# Fitting a minibinder to a Megasphaera SIMPL domain

A surface that mixes charged side chains, nonpolar groups and exposed backbone poses a difficult chemical problem. A binder gains by covering the nonpolar parts, but any polar group it buries loses water and needs a new partner. The target here, a SIMPL domain-containing protein from Megasphaera, presents such a surface across its strands, a helix and nearby loops.

Target sequence: MGKFTIRGKASMNCTYDMVTLEIEFYKDGNTANTAMDAVLTQCESFLSYLDSQGVPIDQIAMEQDEVERHYDEDNEEYYYTASRKIVIRMSFDMPFINMILDHVRQQNYDIAIESSYKLSNEREIHDELIKQAVANSKHRAEAIAATVGKKIIGIKSVSMNNYSEDSIRYCDMLAPDSLRYEKPKSLDLSNQLAANSTTESESVDVEWIID

The starting design is a helical minibinder of 63 residues: MSRAKRKLIYFMRWLYVLWGLSKEELMEAFEMSEEELEAFAREYLPPGKVEEFMEAMRKYRAR

Here is the predicted structure of the unmutated complex.
Amino acid sequence: MGKFTIRGKASMNCTYDMVTLEIEFYKDGNTANTAMDAVLTQCESFLSYLDSQGVPIDQIAMEQDEVERHYDEDNEEYYYTASRKIVIRMSFDMPFINMILDHVRQQNYDIAIESSYKLSNEREIHDELIKQAVANSKHRAEAIAATVGKKIIGIKSVSMNNYSEDSIRYCDMLAPDSLRYEKPKSLDLSNQLAANSTTESESVDVEWIID
Amino acid sequence: MSRAKRKLIYFMRWLYVLWGLSKEELMEAFEMSEEELEAFAREYLPPGKVEEFMEAMRKYRAR
């Protein structure tokens, strides 16, 4: 009775159907209260705009407010910065997202926006990929066993995430060159350049028993 | 860090996020004449931010 380990892999091309926008409002001020009041005024103005455009409040979450004191070396005095972060979860609708960005540009908000694309059925996709990865390992293991006149009789173990995914995820958002060289001057052109799909994958190590 | 420098970091992030300007394009702004810089700022920033940006840059350059 012998055994060996075969890595199985599977991948699937998926189209994003959800977007998460992380929006940070920021201001500074001479006191903590004035800085925070300015942030809240901006955020309330923006939320009022979203309401006017029909964004349900249950798609909007407040994650954190911060107030920090800083020393201004040039004027040798303290000042304060404040921020509020909100998160909006919505369907993947680039024209609507672009309309929001146009509004931001026009309204003189002190804002930073980060986006991430999501698959609403991500768990189901990965469950299917695991099944396919195990099937891939089995197919390969059967071929090997047959070559030496043996048959697969069972599984000793299955190990997932035994191989580390690349931990540089979304890869270097701090390396703007790849994103920037393709950035159009208009939001409509941005839609044409934005990736709306991803390849999802799973990998498993299966230890097979042969006889 | 100076307040002007901190404001410039926020402006560079704003330009990167909303207009997708590269780090190299943003760094070129530090080499522009005041007239070139104002034209650059007016291309990408709303009027209120243009003056704030120009003031921060003047303070930064005066160091």

All structures and binding effects described here are computed predictions, not experimental measurements.

The binder meets the target mainly through its first helix, with further contacts from its fourth. Each mutant is made from and compared with the reference, the best design so far, which at first is the starting design.

## 1. Tyr10→Arg

Binder Tyr10, in the first helix, rests against target Tyr26. Replacing it with arginine is predicted to be neutral, so the reference stays.

Arg10 keeps the contact and adds a salt bridge to target Asp28, but the binder shifts and its Arg3 loses a backbone hydrogen bond to target Asp72. Gain and loss may cancel.

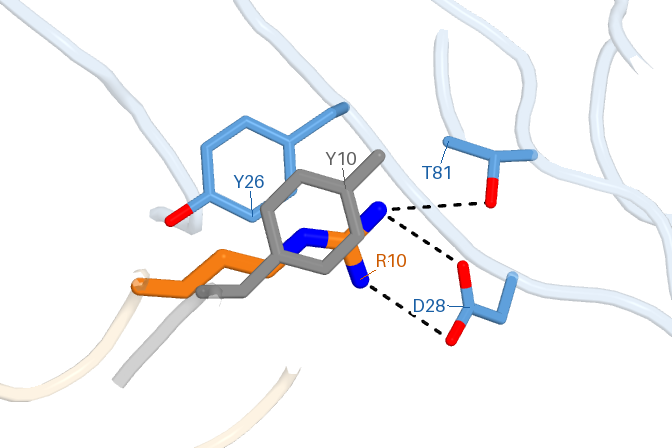
Binder Tyr10→Arg, with the old side chain in gray, the new one in orange, and target Tyr26, Asp28 and Thr81 in blue. The close-ups each come from a single predicted structure, whose polar contacts are dashed; the description keeps to bonds found in a majority of the models.

## 2. Leu18→Val

Near the end of the first helix, binder Leu18 touches target Val104 and Arg105 and makes a backbone hydrogen bond to the latter. The valine mutant is expected to be a weaker binder and is set aside.

Its placement on the target is uncertain, so contacts cannot explain the result. Valine's shorter reach and lower helix propensity may both matter in this sequence.

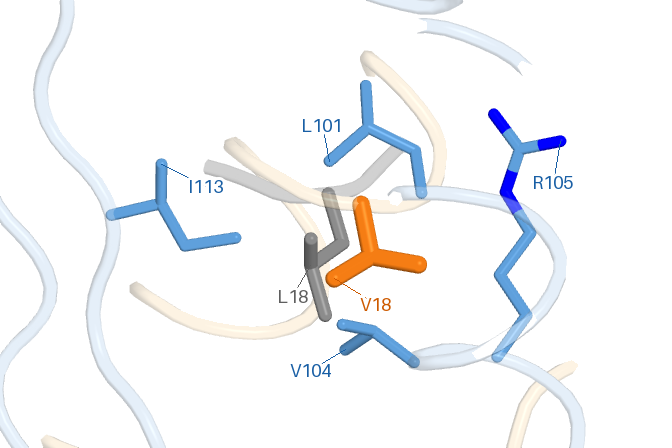
Binder Leu18→Val beside target Leu101, Val104, Arg105 and Ile113.

## 3. Leu18→Val and Met27→Lys

The same mutation next to target Val104 and Arg105 now comes with lysine in place of binder Met27, a second-helix residue with no lasting target contact. The pair is predicted to bind more weakly than the reference and is dropped.

Again no reliable bound arrangement emerges. Lys27 evidently does not rescue the valine.

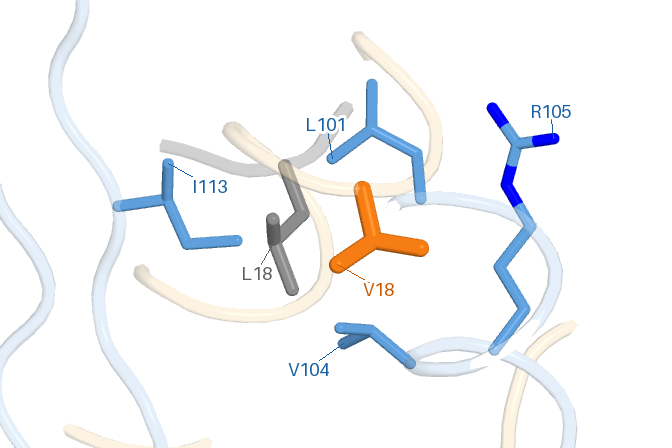
Binder Leu18→Val with target Leu101, Val104, Arg105 and Ile113 around it.

## 4. Val17→Thr and Leu18→Val

Binder Val17 lies against Ile113 in a target strand, while its neighbor Leu18 meets the target helix at Val104 and Arg105. Mutating both is predicted to stabilize the complex greatly, and this mutant becomes the reference.

In a shifted pose, Thr17 touches target Ala112 and Ile113 and hydrogen-bonds to the Ile113 backbone. Val18 keeps the leucine's contacts. Binder Trp14 also reaches target Val104, and binder Pro46 meets target Gln107.

Since Leu18→Val alone is predicted to be deleterious, threonine makes the difference here, although the two may cooperate. It has nearly valine's shape, and its hydroxyl probably satisfies a backbone group that a methyl cannot.

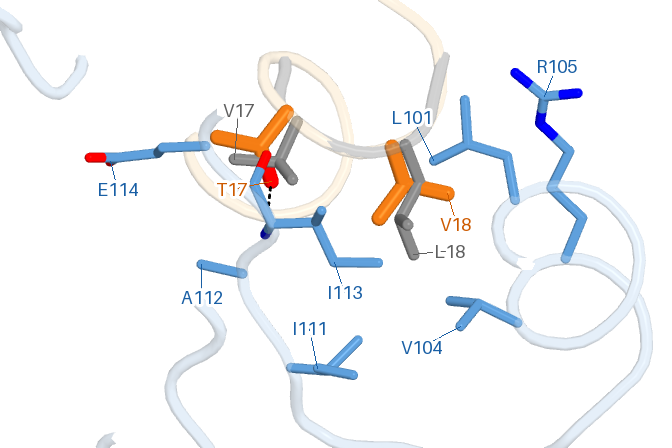
Binder Val17→Thr and Leu18→Val, with the old binder laid onto the new pose, near target Val104, Arg105, Ala112 and Ile113.

## 5. Thr17→Arg

Arginine replaces binder Thr17, which contacts target Ala112 and Ile113 and bonds to the strand backbone. This mutant is expected to be a far weaker binder, and threonine stays.

The prediction settles on no dependable pose. A long, charged side chain plausibly cannot fit where threonine sits so close to the strand.

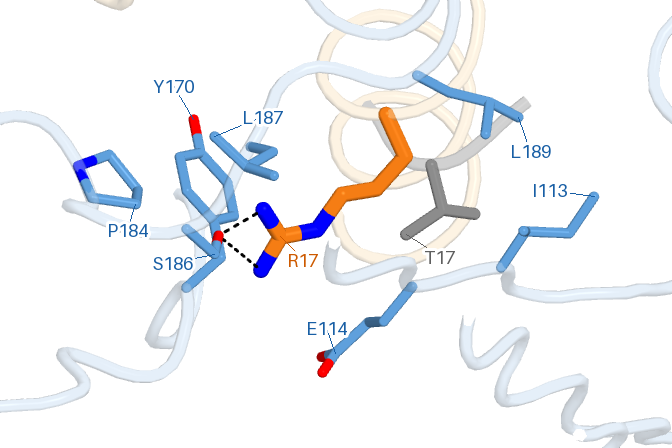
Binder Thr17→Arg among target Ile113, Glu114, Tyr170 and Leu187.

## 6. Arg13→Tyr

In the reference, binder Arg13 extends from the first helix to form salt bridges with target Glu24 and Glu114, touching Ala112 on the way. Tyrosine here is predicted to be deleterious and is not kept.

The binder moves, and Tyr13 contacts target Ala112 and Met173 and hydrogen-bonds to Glu114. The salt bridges are gone, suggesting that a neutral ring serves these acids less well than a positive charge.

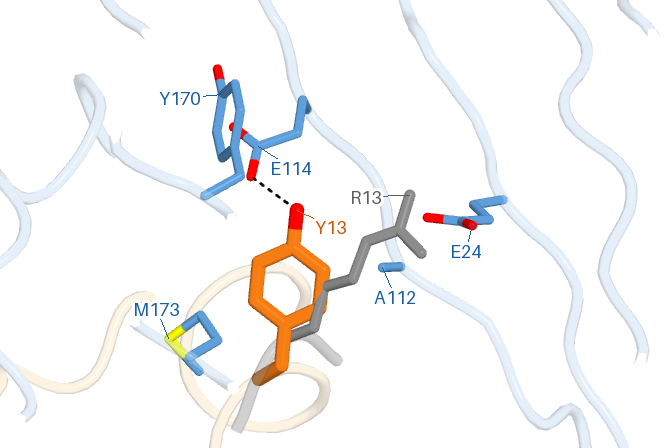
Binder Arg13→Tyr near target Glu24, Ala112, Glu114 and Met173.

## 7. Arg6→Ala and Thr17→Ile

Binder Arg6, early in the first helix, lies against target His70 and Tyr79 and hydrogen-bonds to both. Binder Thr17 bonds to the backbone of target Ile113. Together the mutations are predicted to destabilize the complex severely, and neither is retained.

No trustworthy pose is available. Alanine lacks arginine's reach and isoleucine lacks threonine's hydroxyl, so either or both could be responsible.

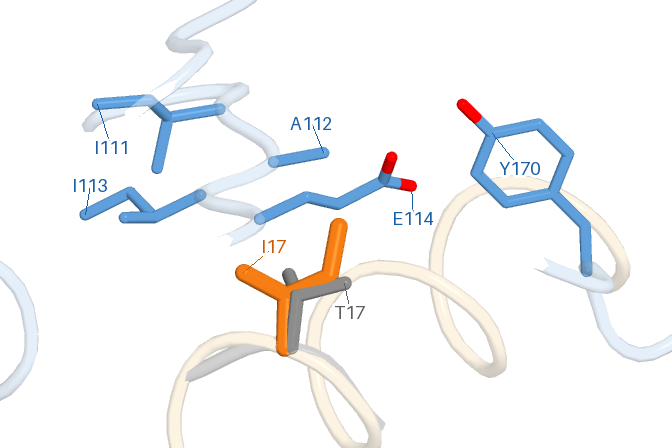
Binder Thr17→Ile, with the mutant laid onto the earlier design's pose, beside target Ile111, Ala112, Ile113 and Glu114.

## 8. Thr17→Leu

Leucine takes the place of binder Thr17 against target Ala112 and Ile113. The mutant is predicted to bind much more weakly, leaving the reference unchanged.

Leu17 touches only target Ala112, and the hydrogen bond to Ile113 disappears. As the pose changes, binder Tyr10 also loses a backbone hydrogen bond to target Tyr26. Extra nonpolar bulk seems a poor substitute for a small, well-placed polar group.

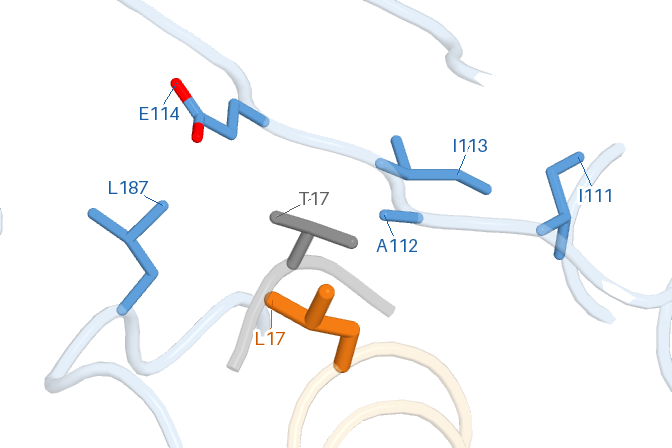
Binder Thr17→Leu alongside target Ile111, Ala112, Ile113 and Glu114.

## 9. Thr17→Arg and Glu28→Phe

Arginine again replaces binder Thr17 at target Ala112 and Ile113, while phenylalanine replaces binder Glu28, a second-helix residue with no persistent target partner. The combination is predicted to be strongly deleterious and is discarded.

The bound geometry is unresolved. Arg17 alone gives a similar outcome, so little can be learned about Phe28.

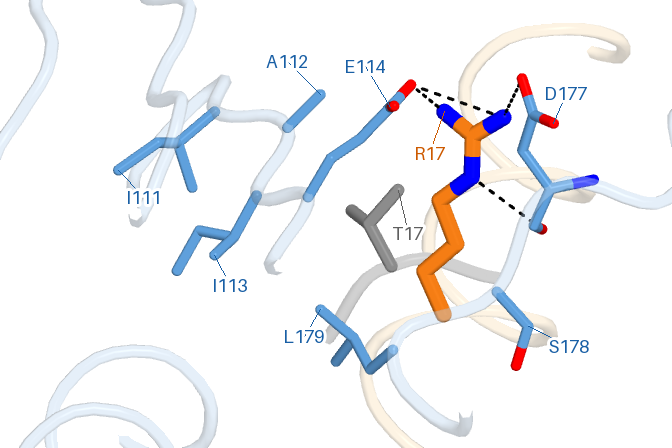
Binder Thr17→Arg with target Ala112, Ile113, Glu114 and Asp177.

## 10. Ser2→Ala and Glu28→Met

Binder Ser2, in the loop before the first helix, touches target Asp74, whereas binder Glu28 has no regular contact. With alanine and methionine there, the design is expected to be a much weaker binder. The reference stands.

Neither new residue engages the target steadily. In the altered pose, binder Arg3 gains a salt bridge to target Asp72 but loses its backbone hydrogen bond to that residue and its hydrogen bond to target Asn30. Disturbance of the binder's N-terminal end may explain the cost, though neither mutation is isolated.

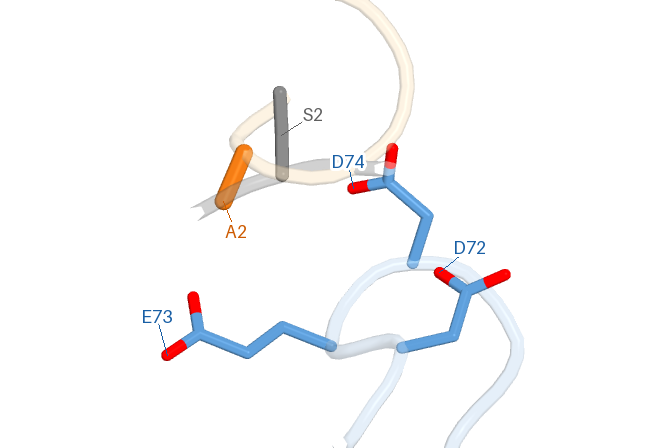
Binder Ser2→Ala next to target Asp72, Glu73 and Asp74.

## 11. Arg3→Val and Glu28→Lys

At the start of the first helix, binder Arg3 forms a salt bridge with target Asp28, hydrogen-bonds to Asn30, makes a backbone hydrogen bond to Asp72, and leans on Asp72 and Tyr79. Binder Glu28 has no steady partner on the target. The double mutation is predicted to destabilize the complex greatly and is rejected.

Val3 still touches target Asp72 and Tyr79 but makes none of the polar interactions. The binder shifts, losing hydrogen bonds from its Arg6 to target His70 and from its Lys49 to the backbone of target Tyr109. Loss of the arginine network is a likely cause, but Lys28 may contribute.

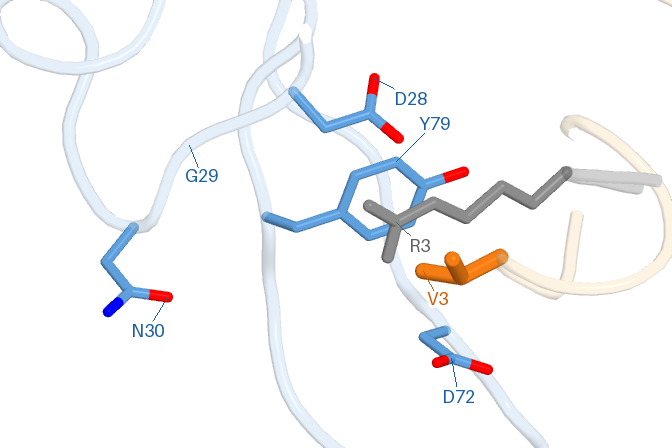
Binder Arg3→Val among target Asp28, Asn30, Asp72 and Tyr79.

## 12. Ile9→Thr and Phe40→Asp

Binder Ile9, in the first helix, contacts target Leu174, and binder Phe40, in the third, has no sustained target contact. This mutant is predicted to bind more weakly and is not carried forward.

Thr9 only grazes target Leu174. The pose moves, separating binder Ser2 from target Asp74 and breaking the hydrogen bonds of binder Arg3 to target Asn30 and Asp72, although a salt bridge to Asp72 forms. Reduced nonpolar contact may matter, or Asp40 may unsettle the binder's own fold.

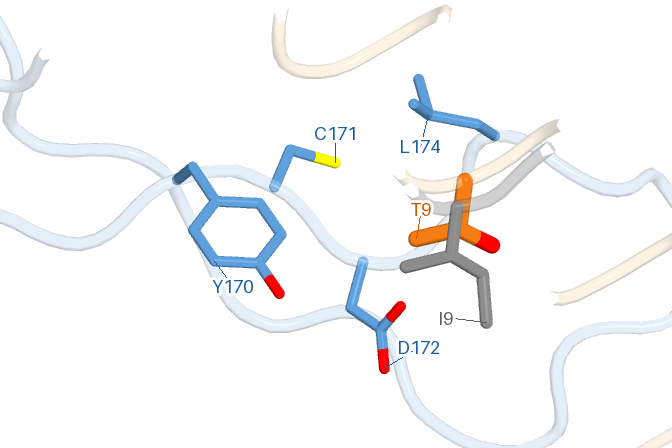
Binder Ile9→Thr near target Tyr170, Cys171, Asp172 and Leu174.

## 13. Val18→Leu and Trp19→Arg

Both binder residues face the target helix, Val18 at Val104 and Arg105, and Trp19 at Arg105. Restoring leucine while introducing arginine is predicted to be neutral, so the reference is retained.

Leu18 makes the same contacts as valine, and Arg19 lies along target Arg105 despite their like charges. Binder Trp14 and Thr17 lose touch with target Val104 and Ala112, respectively. Arginine's long chain and flat tip may stand in for the tryptophan ring, or the mutations may offset each other.

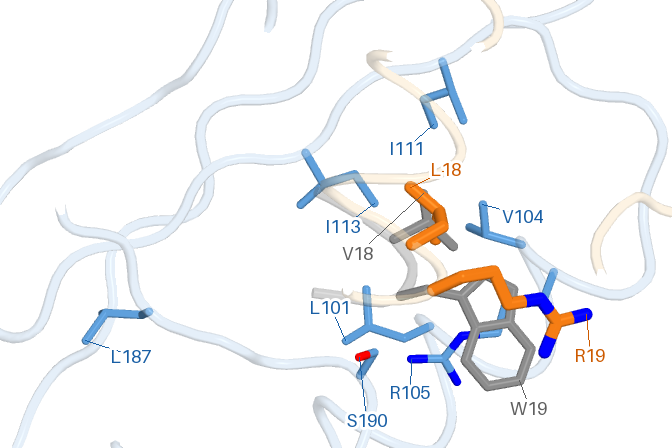
Binder Val18→Leu and Trp19→Arg with target Leu101, Val104, Arg105 and Ile113.

## 14. Trp19→Ala and Glu43→Lys

Alanine removes the ring that binder Trp19 rests on target Arg105, and lysine reverses the charge of binder Glu43, a third-helix residue without a stable target contact. The result is expected to be a weaker binder and is set aside.

Ala19 hardly reaches target Arg105. With the binder displaced, its Ser2, Trp14 and Thr17 lose contact with target Asp74, Val104 and Ala112, respectively. The missing ring is a plausible cause, although the charge reversal cannot be excluded.

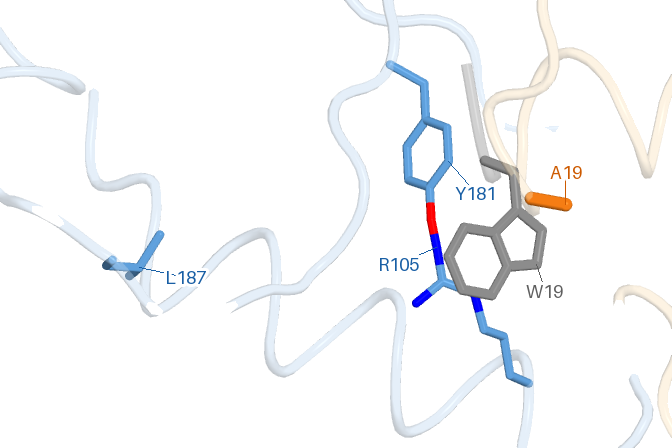
Binder Trp19→Ala beside target Arg105, Tyr181 and Leu187.

## 15. Arg3→Ser and Ala62→Ser

Serine replaces both binder Arg3, which engages target Asp28, Asn30, Asp72 and Tyr79, and binder Ala62, which sits in the fourth helix with no consistent target contact. The pair is predicted to be highly deleterious, and neither is kept.

Ser3 makes backbone hydrogen bonds to target Asp72 and Asp74, but the salt bridge to Asp28 is lost. The pose changes, and binder Arg6 no longer hydrogen-bonds to target His70. As with valine, the loss of a long, positive side chain probably matters, though here too a second mutation is present.

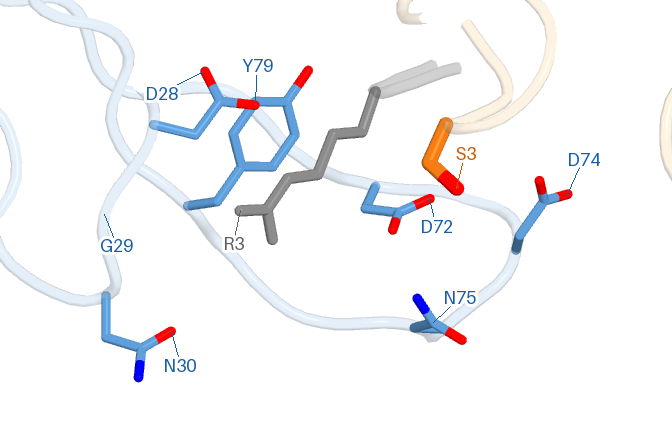
Binder Arg3→Ser among target Asp28, Asn30, Asp72, Asp74 and Tyr79.

## 16. Trp14→Tyr

Binder Trp14, in the first helix, contacts target Val104, Arg105 and Ile111 and hydrogen-bonds to the backbone of Tyr109. The tyrosine mutant is predicted to bind more tightly and becomes the reference, carrying Thr17 and Val18 with it.

Tyr14 itself touches only target Ile111. The binder resettles, however, so that its Lys7 forms a salt bridge with target Asp28 and its Met12 meets target Leu179. Some interactions lapse, including the hydrogen bonds from binder Tyr10 to target Tyr26 and from binder Lys49 to target Tyr109. The local contacts do not explain the gain, but the smaller ring may let the whole helix sit more favorably.

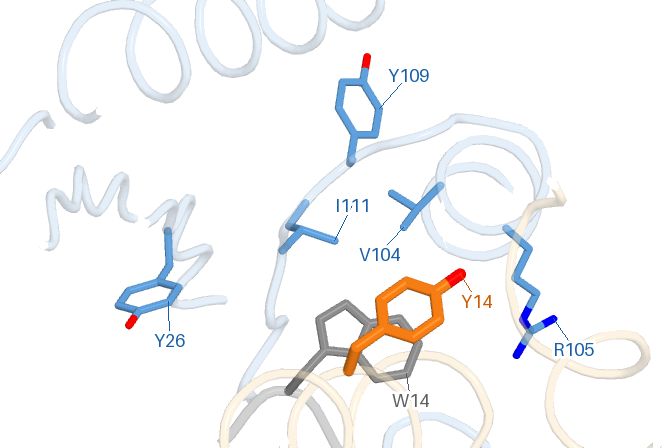
Binder Trp14→Tyr near target Tyr26, Val104, Arg105, Tyr109 and Ile111.

## 17. Lys7→Gln and Trp19→Phe

In the first helix, binder Lys7 now pairs with target Asp28, and binder Trp19 still covers target Arg105. Changing both is predicted to destabilize the complex substantially, so the reference holds.

Gln7 offers target Asp28 a hydrogen bond in place of the salt bridge, while Phe19 stays against Arg105. In the shifted pose, binder Met12 leaves target Leu179 and binder Arg13 loses its salt bridge to target Glu114. Poorer charge pairing and a smaller ring could each contribute.

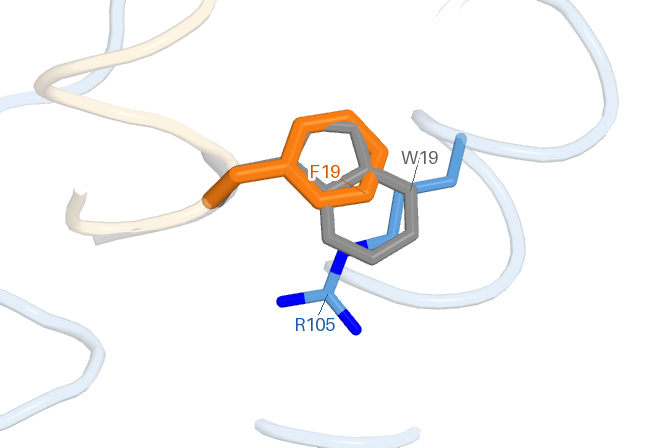
Binder Trp19→Phe beside target Arg105.

## 18. Trp19→Thr

Binder Trp19, the partner of target Arg105, is mutated on its own. With threonine there, the design is expected to be a far weaker binder, and tryptophan stays.

Thr19 loses target Arg105 and only brushes Leu189. The rearrangement extends to the other end of the helix, where binder Ser2 leaves target Asp74 and binder Arg3 trades its hydrogen bonds to target Asn30 and Asp72 for a salt bridge with Asp72. A large side chain at position 19 appears to help hold the entire helix in place.

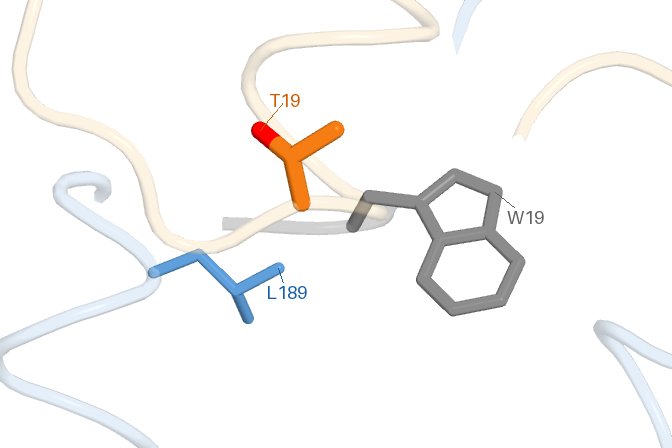
Binder Trp19→Thr, with the old binder laid onto the new pose, near target Leu189.

## What the target wants from a binder

The best design overall is mutant 16, which carries Trp14→Tyr, Val17→Thr and Leu18→Val. It is predicted to bind far more tightly than the starting design, and its interface is modelled with confidence.

Final sequence: MSRAKRKLIYFMRYLYTVWGLSKEELMEAFEMSEEELEAFAREYLPPGKVEEFMEAMRKYRAR

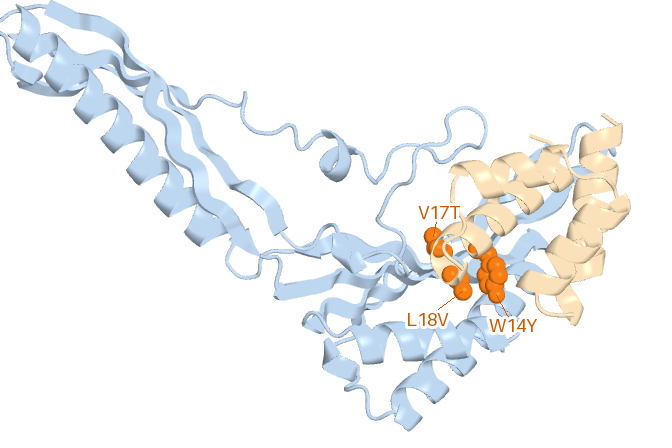
The whole final complex, with the target in pale blue, the binder in pale orange and the side chains that differ from the start as orange spheres.

The predictions favor a helix that presents positive side chains to the target's acids: binder Arg3 and Lys7 toward target Asp28, and binder Arg13 toward target Glu24 and Glu114. Binder Arg6 adds hydrogen bonds to target His70 and Tyr79. Of these positions, only 13 is tested alone.

At binder position 17, they favor a small hydroxyl-bearing residue, threonine, that can bond to the backbone of target Ile113. Tyrosine is preferred to tryptophan at position 14, against target Ile111. Position 19 appears to need a large side chain along target Arg105, with tryptophan the best supported. Valine suits position 18 when Thr17 is present, leucine is tolerated there alongside Arg19, and position 10 accepts tyrosine or arginine in the starting design.

The predictions argue against bulky or purely nonpolar residues at 17, small residues at 19, and removal of the positive charges that face the target's acids. They also favor judging each mutation across the whole interface, since a change at one end of the helix often alters contacts at the other.